# Side-chain changes in a nanobody designed against a RelE/StbE family toxin

The target was an addiction module toxin of the RelE/StbE family, from Bacillota.

Target sequence: MSYKITYSKAFKKHYKKLSDTEKKQTKKKLKFFIENPTHPSLRTKKIQGTNGIWESSVNMDIRILWFYENNELIFLLDIGHHDILDKY

Starting nanobody sequence, numbered sequentially along the chain: EVQLVESGGGLVQAGGSLRLFCAASGFTGNFMVMAWLRQAPGKRREWVAYIDLLGDIYYADSVRDRFTISRDNAKNTVSLQMNSLKPEDTAIYFCAAAISPIEDQDNVEGQMDHWGQGTQVTVSS

The predicted pose of the binder on its target:
């Protein structure tokens, strides 16, 4: 089952500030994400104390916060450095 | 089976506008890239515009500032708004999609996985 992706205004804003290399890495990881958001290479984990927010890794530094909107649709909430969760 | 279906082509006078539409079916996720390419009579097919899943947009120099590409990820659709049309914009316009990101702008065509049948755009002087 593949997912469709939507994203927040904050995600788009912070994604645009990434370097070209980081954007390329993000796109490669998104391909896995669409197919299986819990793919081992994403190091996906559920964030405790939130209402269904998950964290996946682009690389050692960059993280994506997201949630399931339904069985076919994922909402990308934010992207940034590994301390991004401090805002939530 | 994945299908891409274009619509919105037609005949228009120079300086006019057209909006092309493309809908994808037979695929349950999103394409990483959706694109428009065109082939004028006697010319090679060339990419016109493409947009990736995260909203990065790319235009060929010949159409920059006149054409606008957009996509709807939930519906797997892509549009091309074409303004200030010139006779040299006359071509068959193809919708195309890729399941992987575009890594080489010198070969956008070769990185597309699925193609529509094309829609004719004719711009008269």

All structures and outcomes below were predicted rather than measured, and real binding may differ.

## Candidate 1: F27Y

The change F27Y, in the binder's CDR1, was predicted to leave binding about the same. Both rings only grazed target K4, so the added hydroxyl apparently had little to act on. The starting sequence remained the best design so far.

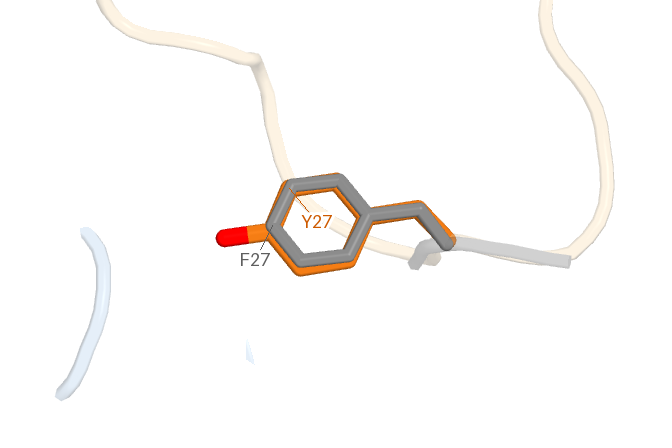
Close-up of F27Y, with the old side chain in gray and the new in orange; target residues, blue in close-ups, are too distant to be drawn here. The close-ups each come from a single predicted structure, whose polar contacts are dashed; the text follows the consensus of the predictions, so the two can differ.

## Candidate 2: L54M and I99T

Together, L54M in CDR2 and I99T in CDR3 were predicted to strengthen binding. Like the leucine before it, binder M54 lay against a hydrophobic patch formed by target Y7, F11, Y15 and L30. Binder I99 had only brushed target K31, whereas T99 formed a backbone hydrogen bond to it.

Elsewhere, binder M32 reached target I34 and framework residue A74 gained a backbone hydrogen bond to target K4, while binder L53 and N73 lost their contacts with target I5. Flexible methionine may have fitted the patch better, and polar threonine may have suited the nearby lysine, but neither change was tested alone. Both were carried forward.

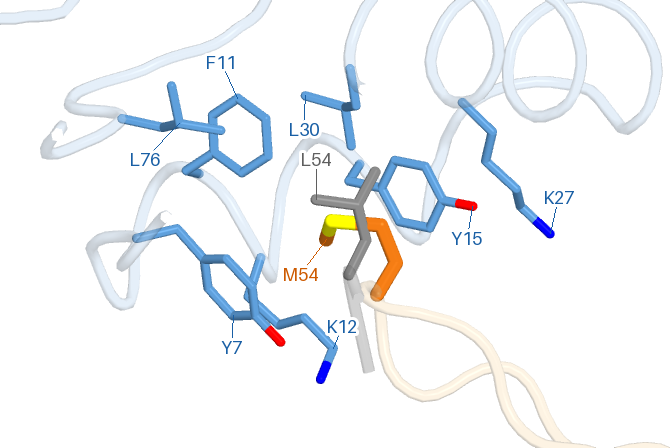
Close-up of L54M with target residues including Y7, F11, Y15 and L30.

## Candidate 3: T28P and N30R

The CDR1 changes T28P and N30R were predicted to weaken binding greatly. Binder T28 had lightly touched target S2, Y3 and K4, while binder N30 had rested against K4 and hydrogen-bonded to the backbone of target I5. The altered nanobody could not be placed reliably, so its contacts were unknown. Proline may have constrained the loop, or arginine may have been a poor substitute for the short asparagine beside a lysine. Neither change was kept.

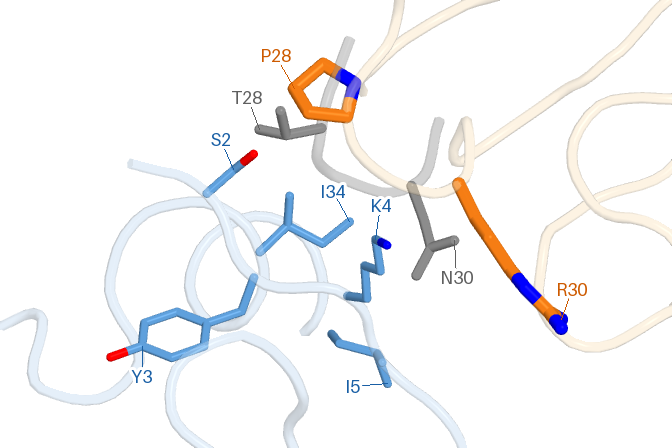
Close-up of T28P and N30R with target S2, Y3, K4, I5 and I34.

## Candidate 4: T28Y and T99W

Combining T28Y in CDR1 with T99W in CDR3 was predicted to weaken binding sharply. Binder Y28 settled against target S2, but W99 barely reached target K31, and the hydrogen bonds from binder positions 99 and 100 to that lysine disappeared. Their loss may have outweighed the new packing, although the two changes were not separated. Both were discarded.

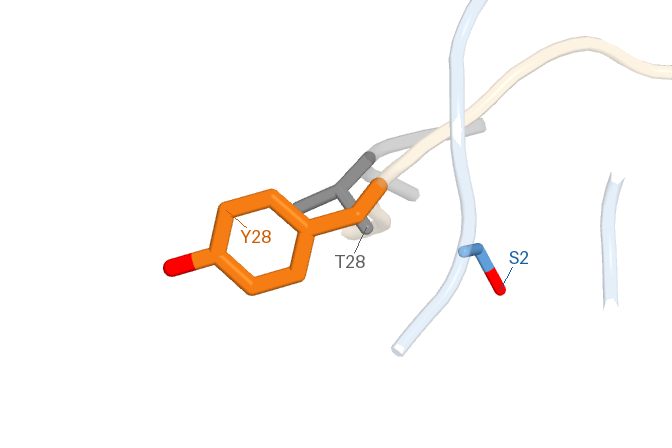
Close-up of T28Y with target S2.

## Candidate 5: D56Y

In CDR2, D56Y was predicted to weaken binding by a wide margin. The aspartate had formed a hydrogen bond with target Y15 and a salt bridge with target K27. Tyrosine replaced these with packing against target Y15 and K23, and binder D52 also lost its packing against K27. A neutral ring was probably no substitute for a carboxylate beside this lysine-rich surface. D56 was retained.

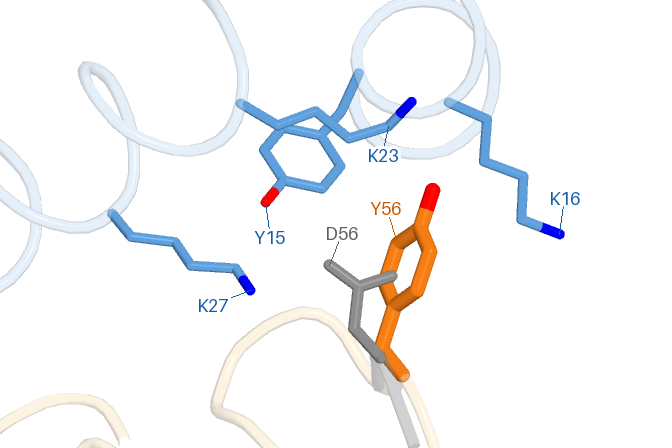
Close-up of D56Y with target Y15, K16, K23 and K27.

## Candidate 6: G29R and S100K

G29R in CDR1 and S100K in CDR3 were jointly predicted to weaken binding greatly. Binder R29 lay against target S2, which the glycine had only skimmed. Binder K100 still contacted target K31 but lacked the serine's hydrogen bond. The backbone hydrogen bond from binder T99 to K31 and the salt bridge from binder E103 to target K28 were also lost. Added positive charge was plausibly unfavorable near so many lysines, and neither change was adopted.

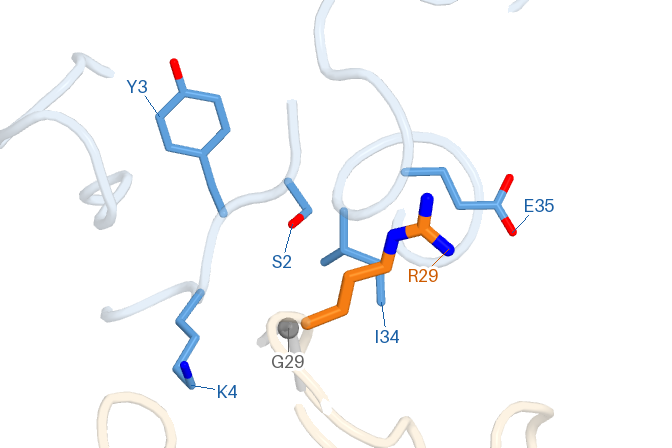
Close-up of G29R with target S2, Y3, K4, I34 and E35.

## Candidate 7: P101D

The CDR3 change P101D was predicted to weaken binding. Proline had rested against target K27 and K28, whereas aspartate contacted K27 and formed a salt bridge with it. However, binder D56 lost its own bridge to that lysine, binder M32 lost contact with target I34, and binder A74 lost its hydrogen bond to target K4. In this setting, the new charge pair seemed to come at the expense of existing interactions. The best design so far was unchanged.

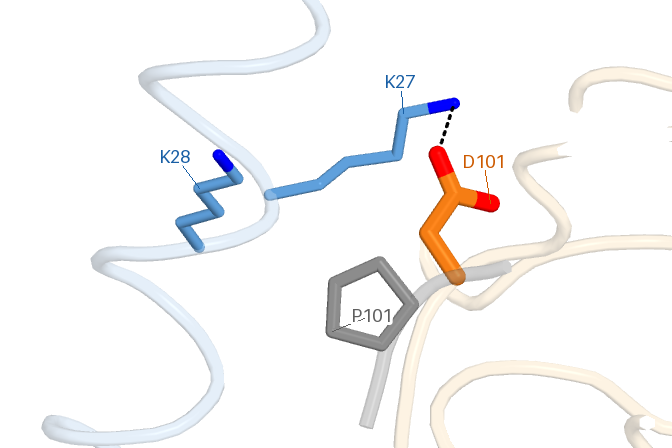
Close-up of P101D with target K27 and K28.

## Candidate 8: F27Y and G29Y

Introducing F27Y and G29Y into CDR1 was predicted to weaken binding markedly. Binder Y27 made no lasting contact with the target. Binder Y29 lay against target S2, I34 and E35, but the salt bridge between binder E103 and target K28 was lost. Because F27Y alone had been neutral in the starting design, G29Y was the likelier cause, perhaps because the loop needed glycine's small size or flexibility. Both changes were dropped.

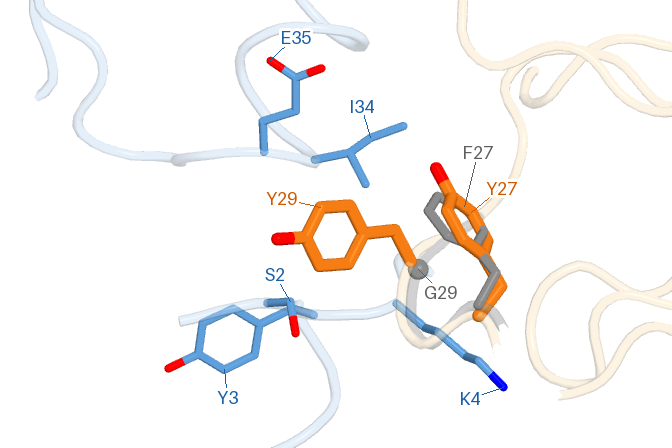
Close-up of F27Y and G29Y with target S2, Y3, K4, I34 and E35.

## Candidate 9: M54Y

M54Y in CDR2 was predicted to weaken binding severely. Methionine had occupied the patch of target Y7, F11, Y15 and L30, and with tyrosine no reliable arrangement of the complex emerged. As both leucine and methionine had fitted there, the rigid, hydroxyl-bearing ring may have been too bulky or too polar. M54 was kept.

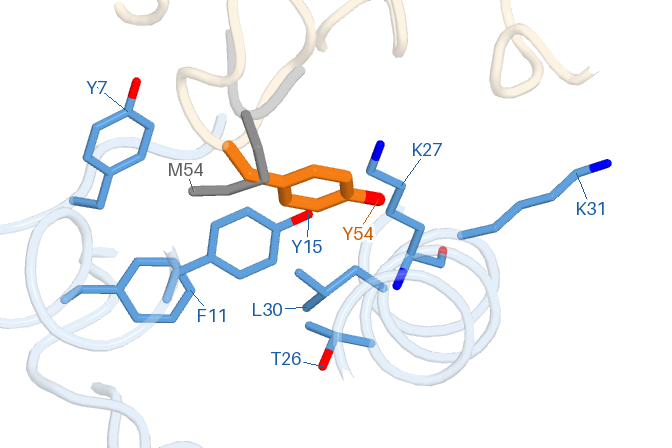
Close-up of M54Y with target residues including Y7, F11, Y15 and L30.

## Candidate 10: G55K

The CDR2 change G55K was predicted to strengthen binding. Glycine had made no persistent contact with the target, and lysine only grazed target Y7, so direct contacts explained little. Nearby, binder L53 regained its packing against target I5, suggesting an indirect effect on how the loop sat. The change became part of the best design so far.

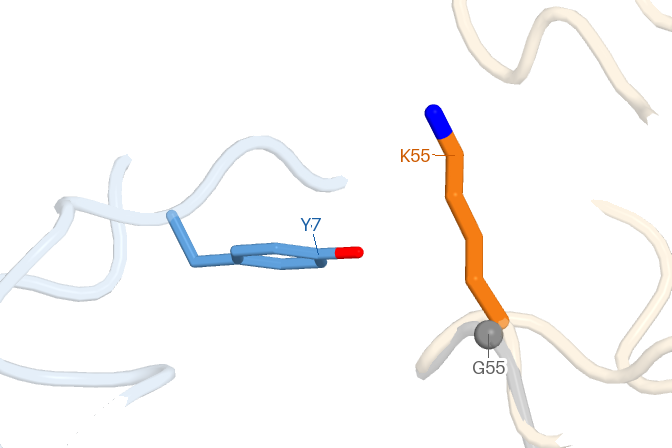
Close-up of G55K with target Y7.

## Candidate 11: M32Q

In CDR1, M32Q was predicted to weaken binding greatly. Methionine had stretched across the helical target residues K27, L30, K31 and I34, while glutamine reached only K31. Binder L53 also shifted from target I5 to L30. Although similar in length to methionine, polar glutamine was probably ill suited to a surface of aliphatic side chains and lysine stems. The change was not kept.

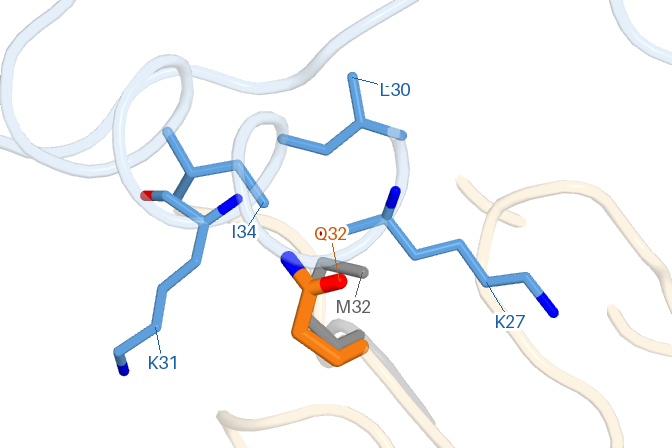
Close-up of M32Q with target K27, L30, K31 and I34.

## Candidate 12: M32L and P101D

Pairing M32L in CDR1 with P101D in CDR3 was predicted to strengthen binding. Of the methionine's contacts, binder L32 kept only target K27, which suggested that glutamine's polarity had mattered more than its lost contacts. Binder D101 again exchanged proline's packing against target K28 for a salt bridge to K27, but this time binder D56 kept its bridge. Binder T99 also gained a further hydrogen bond to target K31.

P101D alone had been unfavorable in candidate 7, before K55 was present. Either L32 or K55 may have helped accommodate the aspartate, or leucine may have supplied the gain itself. Both changes were carried forward.

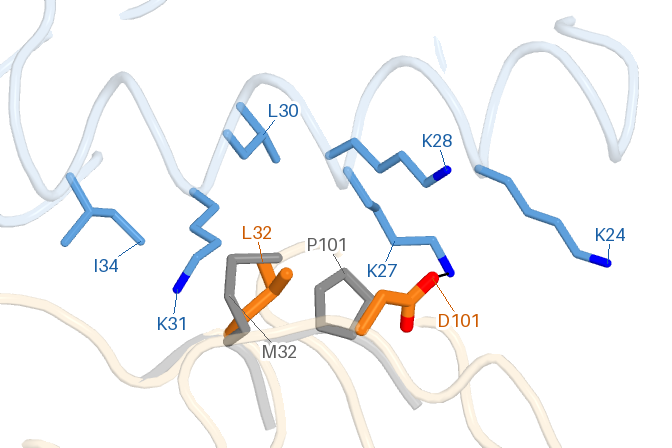
Close-up of M32L and P101D with target K24, K27, K28, L30, K31 and I34.

## Candidate 13: N30F

N30F in CDR1 was predicted to weaken binding sharply. Phenylalanine contacted target K4, I5 and I34, but could not reproduce asparagine's hydrogen bond to the I5 backbone. Binder L53 also lost contact with I5. Broader packing apparently did not compensate for a specific polar bond to the target strand, and N30 was retained.

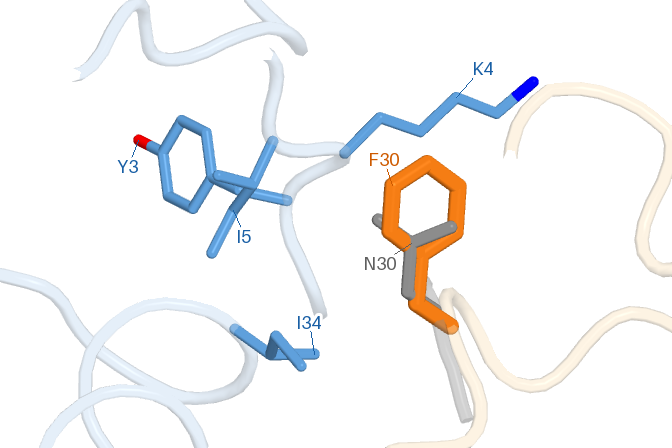
Close-up of N30F with target Y3, K4, I5 and I34.

## Candidate 14: T28Y and N30W

Made together in CDR1, T28Y and N30W were predicted to weaken binding greatly. Binder Y28, like the threonine, touched the target only lightly. Binder W30 lay against target I5 without the hydrogen bond to its backbone, and binder L53 again lost contact with I5. The resemblance to N30F pointed to position 30, although T28Y may have contributed. Neither change was adopted.

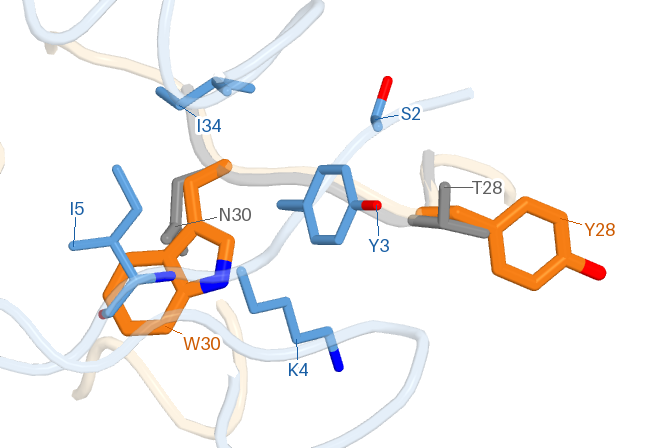
Close-up of T28Y and N30W with target S2, Y3, K4, I5 and I34.

## Candidate 15: D101W

The CDR3 change D101W was predicted to weaken binding by a large margin. Aspartate's packing and salt bridge with target K27 vanished, and tryptophan found no stable contact in their place. Binder L32 and D52 also lost their packing against K27, suggesting that the bulky ring disturbed the group of residues around this lysine. D101 was kept.

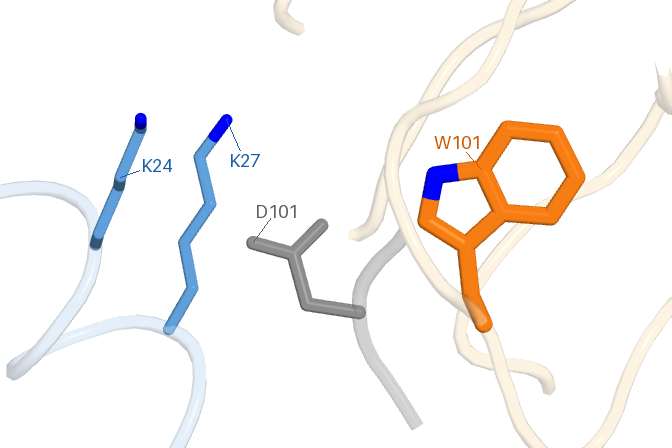
Close-up of D101W with target K24 and K27.

## Candidate 16: S100G

With S100G in CDR3, binding was predicted to stay essentially unchanged. By this stage the serine only brushed target K31, as did the glycine. Binder T99 lost its backbone hydrogen bond to K31 at no evident cost. The best design so far retained S100.

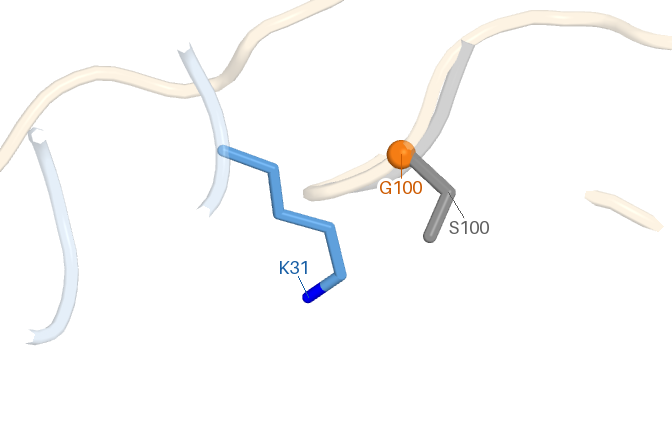
Close-up of S100G with target K31.

## Final design

The best design overall was candidate 12, which carried M32L, L54M, G55K, I99T and P101D. It was predicted to bind far more strongly than the starting nanobody, and its interface was modelled with confidence.

Final sequence: EVQLVESGGGLVQAGGSLRLFCAASGFTGNFLVMAWLRQAPGKRREWVAYIDLMKDIYYADSVRDRFTISRDNAKNTVSLQMNSLKPEDTAIYFCAAATSDIEDQDNVEGQMDHWGQGTQVTVSS

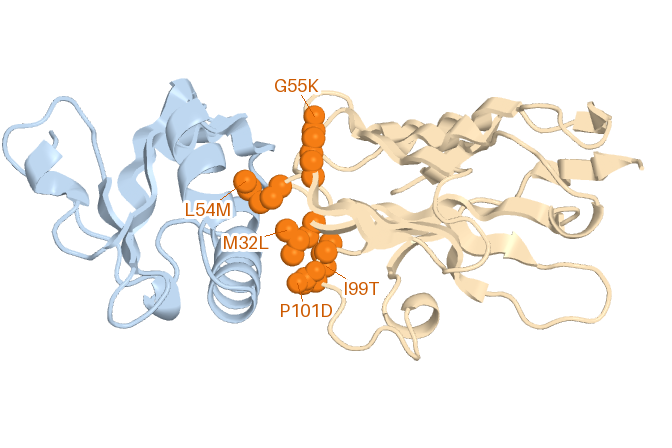
The whole final complex, with the target in pale blue, the binder in pale orange and side chains that differ from the start as orange spheres.

## What the predictions favored

The predictions favored acidic and small polar side chains facing the target's helical lysines. Binder D52, D56 and D101 formed salt bridges with target K27, binder E103 paired with target K28, and binder T99 hydrogen-bonded to target K31. D101 was part of an improvement only alongside L32 and K55, so an added salt bridge was best judged together with its neighbors.

Nonaromatic hydrophobic side chains were preferred at binder position 54, against target Y7, F11, Y15 and L30, and at binder position 32, beside target K27. Along the target strand, the preferred arrangement had binder N30 hydrogen-bonded to the I5 backbone and binder L53 resting against I5, with backbone hydrogen bonds from binder L53 to target Y7 and from binder A74 to target K4.

The predictions disfavored aromatic replacements at binder positions 30, 54, 56 and 101, and glutamine at 32. Paired changes that altered T28 or enlarged G29 also fared poorly. Positive charge was favorable at the peripheral position 55, but not in the combinations that placed it at 29, 30 or 100. Above all, the predictions argued against trading a well-placed hydrogen bond or salt bridge for a larger side chain.